A nanobody against a Maricaulis DUF4178 domain-containing protein

The target, a DUF4178 domain-containing protein from Maricaulis sp., possibly a single domain of it: MTLISSLAPLAIAVSGVLSDAPVPQDIRFDVFRNGSPMGAHEVAFSRTDAGDLRVDIDIDLSVRFGPIQVFRYEHDATEYWRNGDLVAVQAATFSDGEWSRWQAGFEQASQIDFDVLPPSSHWLGYDPTLSAVLNTETGEAMEVVIESYEPAPFDTGAGSVMARRVRMTGSLTVDLWYDEAGNWVGCEFEARGQRIRYVLAT

The starting nanobody: QVQLVESGGGLVRTGGSLRLSCAASGSISGPYRFKWYRQAPGLQREWIATIYGFGQHFYASSVEGRFTGSRENEETVYLYLNNLEPEDTAVYYCEVYVSKTRKNYWGQGTQVTVSS

Predicted complex (target, then binder):
């Protein structure tokens, strides 16, 4: 009896510790508007005590004209992934002078089917057959068309790598680059007539 | 209507390698990802890998560094099993979620046996 109880707790406890997988490398981009710095986009990876992958997304963008700030955008999101599935998201976005907040997967506050709507956080990439993504600002679906191109040399700002260009159009228009390991290494889009380019930080 | 077929299992010695494949057929409309599971006799089914169509993959710590997944196309994924150990002996299953049917589909499994 005593030996059995000693072995059972050890097996259960060791299983939780032994099953912790490494997390992806953190990602940091410096963001430029028409070649001028405008802020940063960061993705940080960690493990929860339960062994889920936690992904913290932090976007902090501003534009100044002299001493006057004429644009401010902040986006703070946390994604929880279990065995490669998104299971919960919470986000807060500052845009157009207002904060908005939403979450899903914690209290069944919304009926989001994460299996068919990957988040628009870009770090994971997108299957070319998708027709919609989850807008992480609003918690609502966005219709998209995904095109994927053959790997080609790409200047990340931290060196040249072979990367696939992925072009998303529709409700969102953006170019993304992923290296051959699937790491997110570049982003470019146009917003309000301004060219936005991400440069991978060293 | 979706059918998954695993193949490539077999008997190998410790330190050996195998390539498993999973082929999906039927009406597939943009599967988001494939998963690999395994089940050893008397144990619960264990998640081991999630394979996306764009190179980013997730692995359980028990197989990290030894197993590598890849996606051939919309219907087919591979799992390369390297440096196999006796504790890797199991039936290996693949699973896919198909958005058109809103269902998860499972294959029948392929046996991997690692001898010492």
């Amino acid at each position: 009896m005593t030996l059995i109880s000693s072995l059972a707790p050890l097996a259960i406890a060791v299983s939780g510790v032994l099953s912790d997988a490494p997390v992806p490398q953190d990602i940091r981009f410096d963001v430029f508007r028409n070649g001028s710095p405008m802020g940063a986009h960061e993705v940080a990876f960690s493990r929860t005590d339960a062994g889920d992958l936690r992904v913290d997304i932090d976007i902090d963008l501003s534009v100044r004209f002299g001493p006057i700030q004429v644009f401010r955008y902040e986006h703070d999101a946390t994604e929880y992934w279990r065995n490669g599935d998104l299971v919960a998201v919470q986000a807060a976005t500052f845009s157009d002078g207002e904060w908005s907040r939403w979450q899903a997967g914690f209290e069944q506050a919304s009926q989001i089917d994460f299996d068919v709507l990957p988040p628009s956080s870009h770090w994971l990439g997108y299957d070319p057959t998708l027709s919609a993504v989850l807008n992480t600002e609003t918690g609502e679906a966005m219709e998209v068309v995904i095109e994927s191109y053959e790997p080609a040399p790409f200047d990340t700002g931290a060196g040249s790598v072979m990367a696939r260009r992925v072009r998303m159009t529709g409700s969102l228009t953006v170019d993304l680059w992923y290296d051959e390991a699937g790491n997110w290494v570049g982003c470019e889009f146009e917003a309000r007539g301004q060219r936005i380019r991400y440069v991978l930080a060293t | 209507q979706v059918q998954l077929v695993e193949s490539g299992g077999g008997l190998v010695r410790t330190g050996g390698s195998l390539r498993l494949s999973c082929a999906a057929s039927g009406s597939i409309s943009g599967p988001y990802r494939f998963k690999w599971y395994r089940q050893a006799p008397g144990l619960q089914r264990e998640w081991i890998a999630t394979i996306y169509g764009f190179g980013q993959h997730f692995y359980a710590s028990s197989v990290e560094g030894r197993f590598t997944g890849s996606r051939e196309n919309e219907e087919t994924v591979y799992l390369y099993l390297n440096n196999l150990e006796p504790e890797d002996t199991a039936v290996y299953y693949c699973e896919v979620y198909v958005s058109k049917t809103r269902k998860n589909y499972w294959g029948q499994g392929t046996q991997v046996t690692v001898s010492s």

The site consisted mostly of loops. On the target, N83 and G84 offered exposed backbone beside the acidic D85, while D113 and D115 added negative charge near V116. The stretch from W123 to L130 and the loop around G182 completed the main surface. Residues are numbered sequentially along each chain, without an antibody numbering scheme.

All structures and binding effects here are predictions from modelled interfaces, and none was measured. Each trial was built on and compared with the reference, the best design up to that point. Substitutions are always in the nanobody.

Trial 1. F54V shortened a CDR2 side chain that lay against target G125 and Y126. In the model, the substitution seemed inconsequential for binding, and the reference stayed. Valine only grazed that loop, but nanobody Q56 gained a hydrogen bond to the backbone of target G182, which may have offset the lost packing.

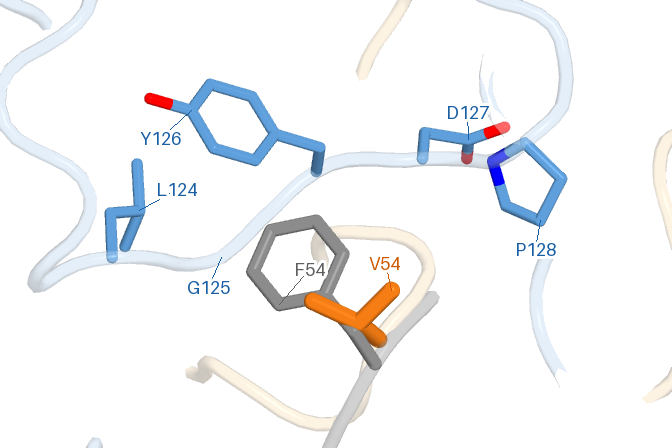
F54V beside target L124 to P128, with the old side chain gray, the new one orange and target residues blue. The close-ups each come from a single predicted structure, whose polar contacts are dashed; only those that persist from model to model count as bonds in the text.

Trial 2. K35T replaced a CDR1 lysine that hydrogen-bonded to the backbone of target N83 and formed a salt bridge with D85. The variant was predicted to bind far more weakly and was dropped. No reliable binding geometry emerged. Threonine is short and uncharged, so it probably could take over neither of the lysine's roles.

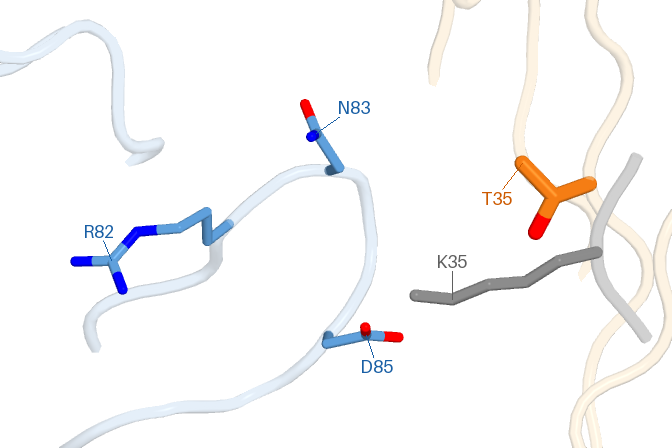
K35T with target R82, N83 and D85.

Trial 3. G55K/Y59F changed a CDR2 glycine that brushed target A181 and G182, and a tyrosine with no consistent target contact. The predictions suggested that the pair would bind less tightly than the reference. K55 barely reached target E180 and formed no salt bridge, F59 still had no regular partner, and nanobody F58 lost its packing on target L53. The cost could not be assigned to either substitution.

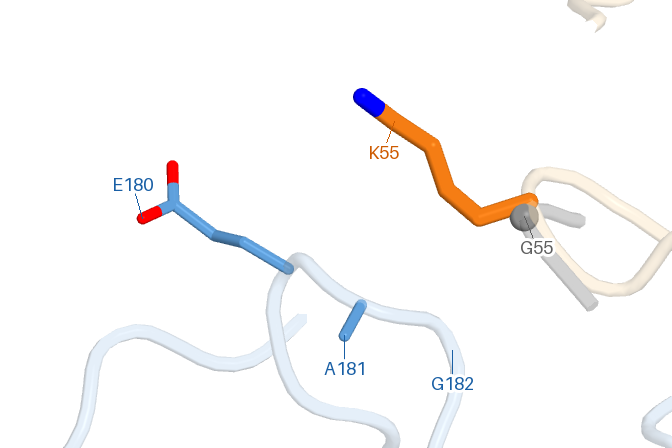
G55K with target E180, A181 and G182.

Trial 4. T50Q/G55T altered the same glycine along with T50, which hydrogen-bonded to the backbone of target N83 and rested on G84. Predicted binding was greatly reduced, and the complex could not be modelled with confidence. Glutamine may have been too long for so close an approach to the backbone, although the threonine at 55 could also have been responsible.

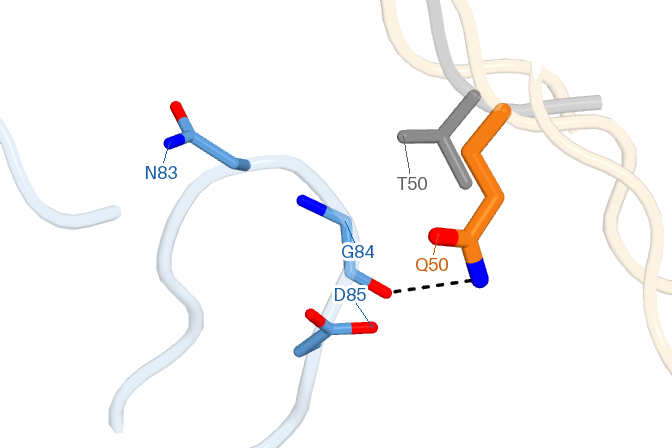
T50Q with target N83, G84 and D85.

Trial 5. G30H/Y52F changed a CDR1 glycine that skimmed target T129 and removed the hydroxyl from Y52, which hydrogen-bonded to the backbone of target G84 and packed on L124. This gave a worse predicted binder. F52 lay against W81 and L124 but could not make the hydrogen bond, and H30 hardly engaged D127 or T129. Nanobody Q56 settled on target G182, while R71 lost its salt bridge to target D127 and S99 its contact with V116. The missing hydroxyl was a plausible cause, though it was not tested alone.

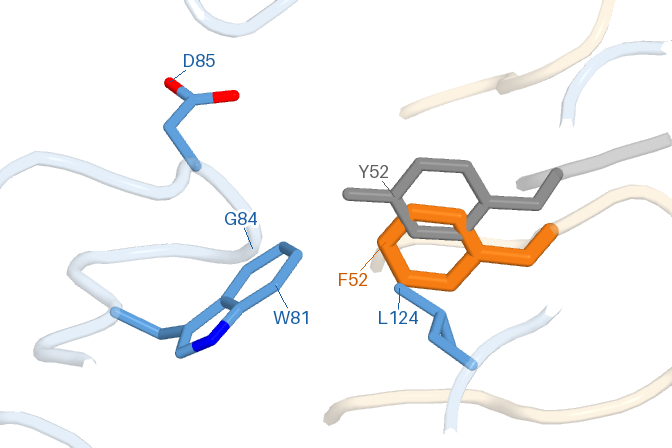
Y52F with target W81, G84, D85 and L124.

Trial 6. Y52H/G53P replaced that tyrosine again, together with the next glycine, which lightly touched target D127. The pair appeared strongly unfavorable to modelled binding. H52 kept both the G84 hydrogen bond and the L124 packing, and P53 pressed on D127, yet the nanobody shifted on the target. The contacts did not explain the loss; proline may have denied CDR2 a conformation that glycine allowed.

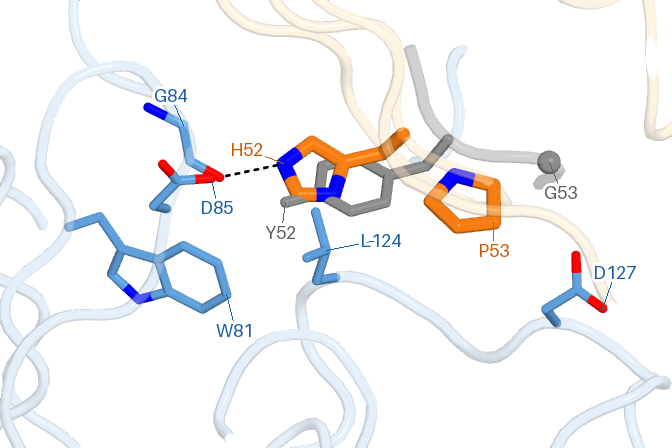
Y52H/G53P with target W81, G84, L124 and D127.

Trial 7. R33N/Y97W changed two residues facing the acidic patch. R33 formed salt bridges with target D85 and D115, while Y97 in CDR3 hydrogen-bonded to D113 and packed on D115 and V116. The resulting nanobody was expected to bind more weakly. N33 barely reached the aspartates and W97 kept only the D115 packing, although nanobody Q56 gained contact with target G182. Losing a positive charge here probably hurt, but the tryptophan may have shared the blame.

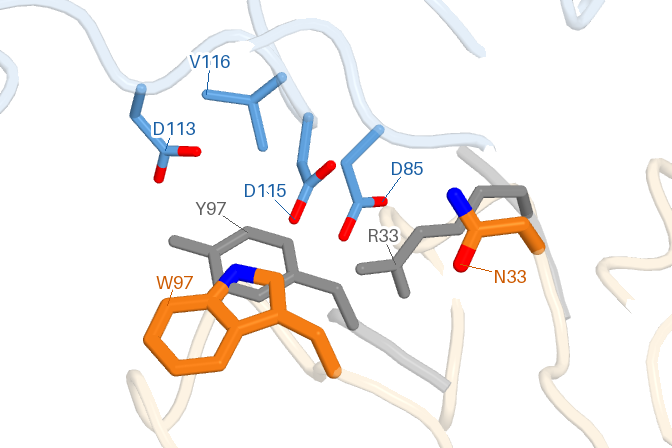
R33N/Y97W with target D85, D113, D115 and V116.

Trial 8. S99V replaced a CDR3 serine that rested on target V116. By prediction, this variant bound more tightly, and it became the reference. Valine met the same residue, presumably giving it a better nonpolar partner than a hydroxyl. The gain came even though nanobody R33 lost its salt bridge to target D115 and F58 slipped off target L53.

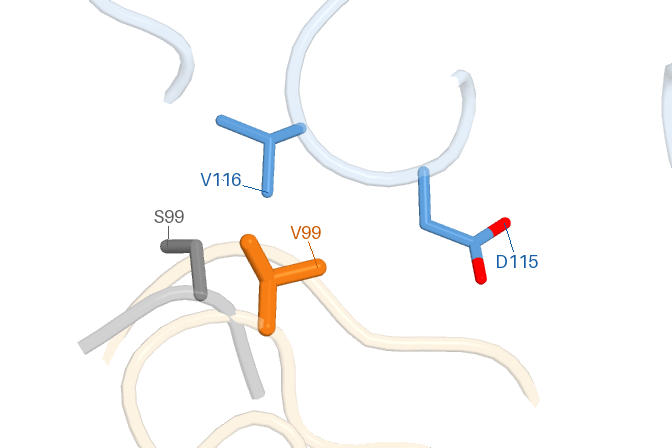
S99V with target D115 and V116.

Trial 9. E95R reversed the charge of a CDR3 residue that had no persistent contact with the target. Computed binding was reduced, so the glutamate stayed. Arginine found no steady partner either, and the nanobody moved, with R33 regaining target D115. The contacts gave no clear reason, but adding positive charge was evidently not enough, even against an acidic site.

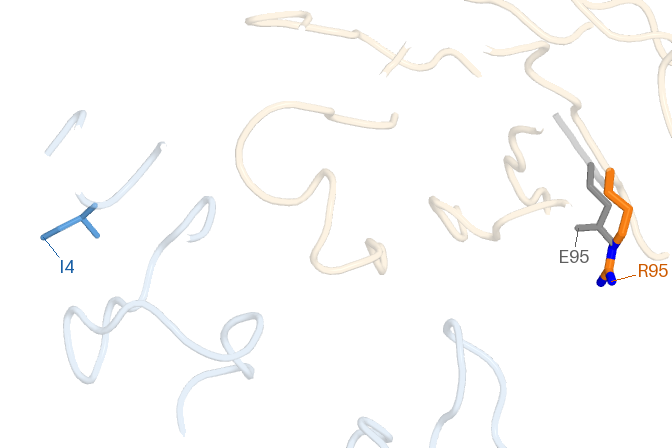
E95R with target I4.

Trial 10. Y97F removed the hydroxyl from a tyrosine that, in the current reference, simply packed on target D115. Predicted binding was essentially unchanged, and the substitution was not kept. Phenylalanine made the same contact, the nanobody shifted, and its R33 again paired with D115. The hydroxyl therefore seemed dispensable in this background.

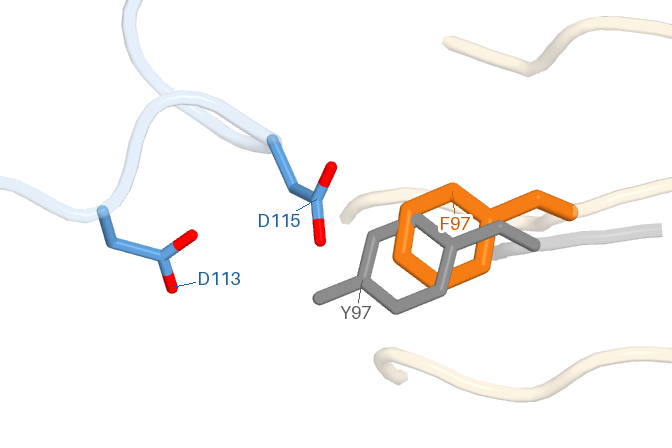
Y97F with target D113 and D115.

Trial 11. F58L/K100Y changed a CDR2 phenylalanine that packed on target G84, W123 and L124, and a CDR3 lysine with no stable contact. The combination appeared favorable to binding in the model and became the reference. L58 nestled against L53, G84 and W123, while Y100 lightly touched V116 and the T129 to S131 segment. The nanobody repositioned, restoring the salt bridge from R33 to target D115 and adding a hydrogen bond from the Y59 backbone to target R47. Leucine may have fitted the hydrophobic patch better, but neither substitution was tried separately.

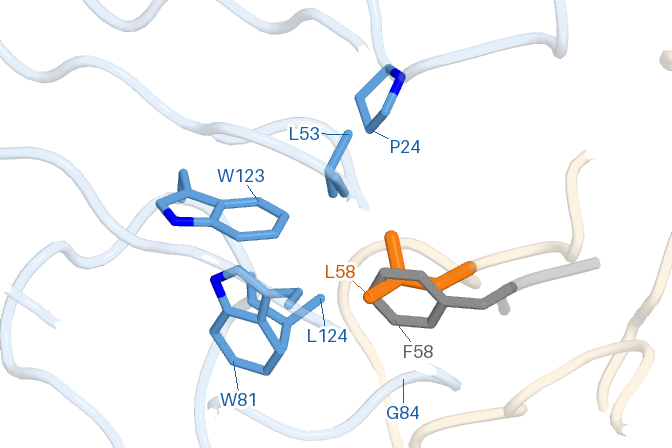
F58L with target L53, W81, G84, W123 and L124.

Trial 12. K35T/F54L revisited the lysine bound to target N83 and D85 and the phenylalanine lying on G125 and Y126. This design was predicted to bind far more weakly than the reference. T35 made no lasting contact, nanobody T50 lost its hydrogen bond to N83, and L54 moved onto target P128 and R164. Since K35T alone had been so damaging in trial 2, it was the likelier cause.

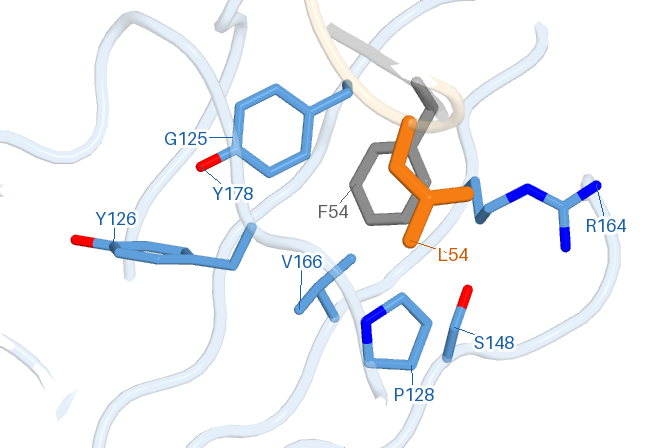
F54L with target G125, Y126, P128 and R164.

Trial 13. P31G removed a CDR1 proline that now packed on target L130. The variant was expected to bind less tightly and was set aside. The glycine backbone hydrogen-bonded to target T129 and nanobody F54 reached R164, but T50 lost its bond to N83 and L58 left L53. With no side chain at 31, the loop probably gave up useful packing and became more flexible.

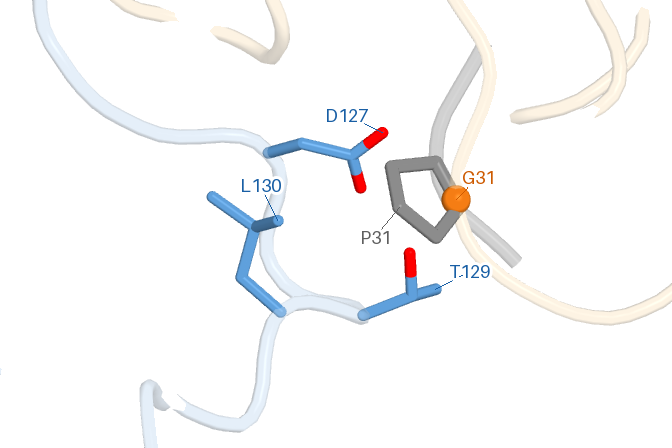
P31G with target D127, T129 and L130.

Trial 14. P31D put an acid in place of the same proline on target L130. Modelled binding was about the same, leaving the reference in place. D31 packed on target D127, bringing like charges close together. Nanobody Y100 gained a hydrogen bond to target T129, while L58 lost L53. The new contacts may have roughly balanced the repulsion and the lost packing.

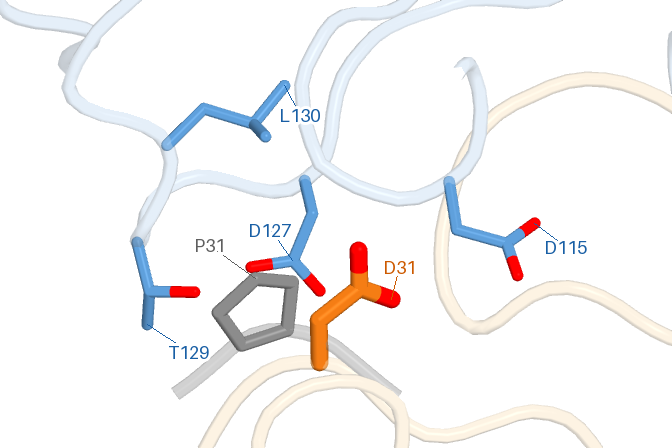
P31D with target D115, D127, T129 and L130.

Trial 15. P31Y/G55P replaced the proline on target L130 and the glycine that grazed A181 and G182. The result was a far better predicted binder, which became the reference. Y31 spanned D127 and L130, P55 packed on G182, and nanobody Q56 gained a hydrogen bond to the backbone of target L124. Tyrosine plausibly covered more surface without aspartate's charge penalty, and proline may have stiffened CDR2 in a suitable shape. Their separate contributions remained unknown.

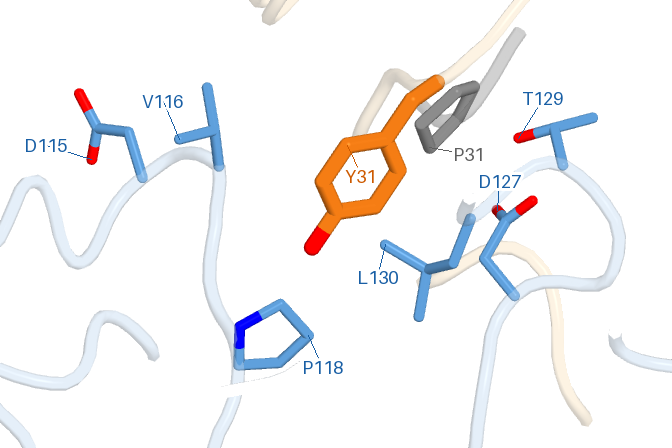
P31Y with target V116, P118, D127, T129 and L130.

That design, carrying P31Y/G55P/F58L/S99V/K100Y, was the best overall, with a confidently modelled interface and far stronger predicted binding than the start.

Its sequence: QVQLVESGGGLVRTGGSLRLSCAASGSISGYYRFKWYRQAPGLQREWIATIYGFPQHLYASSVEGRFTGSRENEETVYLYLNNLEPEDTAVYYCEVYVVYTRKNYWGQGTQVTVSS

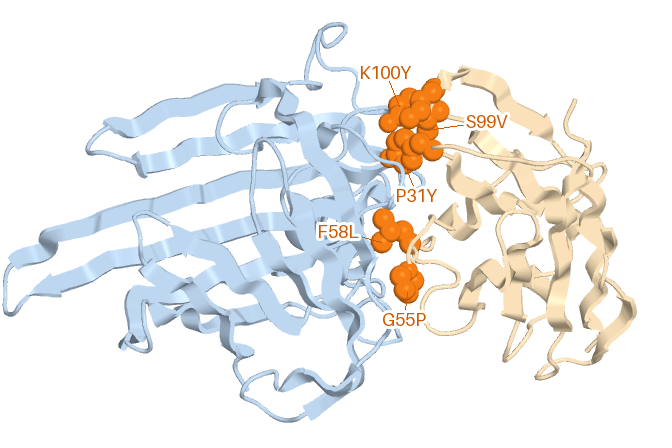
The final complex, with the target pale blue, the nanobody pale orange and the side chains that differ from the start as orange spheres.

The predictions favored a polar core in which nanobody K35, W47, T50 and Y52 hydrogen-bonded to the backbone of target N83 and G84, while K35, R33 and R102 supplied positive charge to target D85, D113 and D115. The evidence was clearest for lysine at 35, since R33, T50 and Y52 were only changed in pairs, and W47 and R102 not at all.

Around that core, they favored nonpolar packing: valine at 99 against target V116 and, as pairs, L58 on target L53 and W123 with Y100 near V116, and Y31 on target D127 and L130 with P55 on G182. Position 54 tolerated valine, and 97 phenylalanine. The predictions argued against threonine at 35, glycine at 31 and arginine at 95 and, less directly, against removing the charge at 33, lengthening 50, replacing Y52 or putting proline at 53.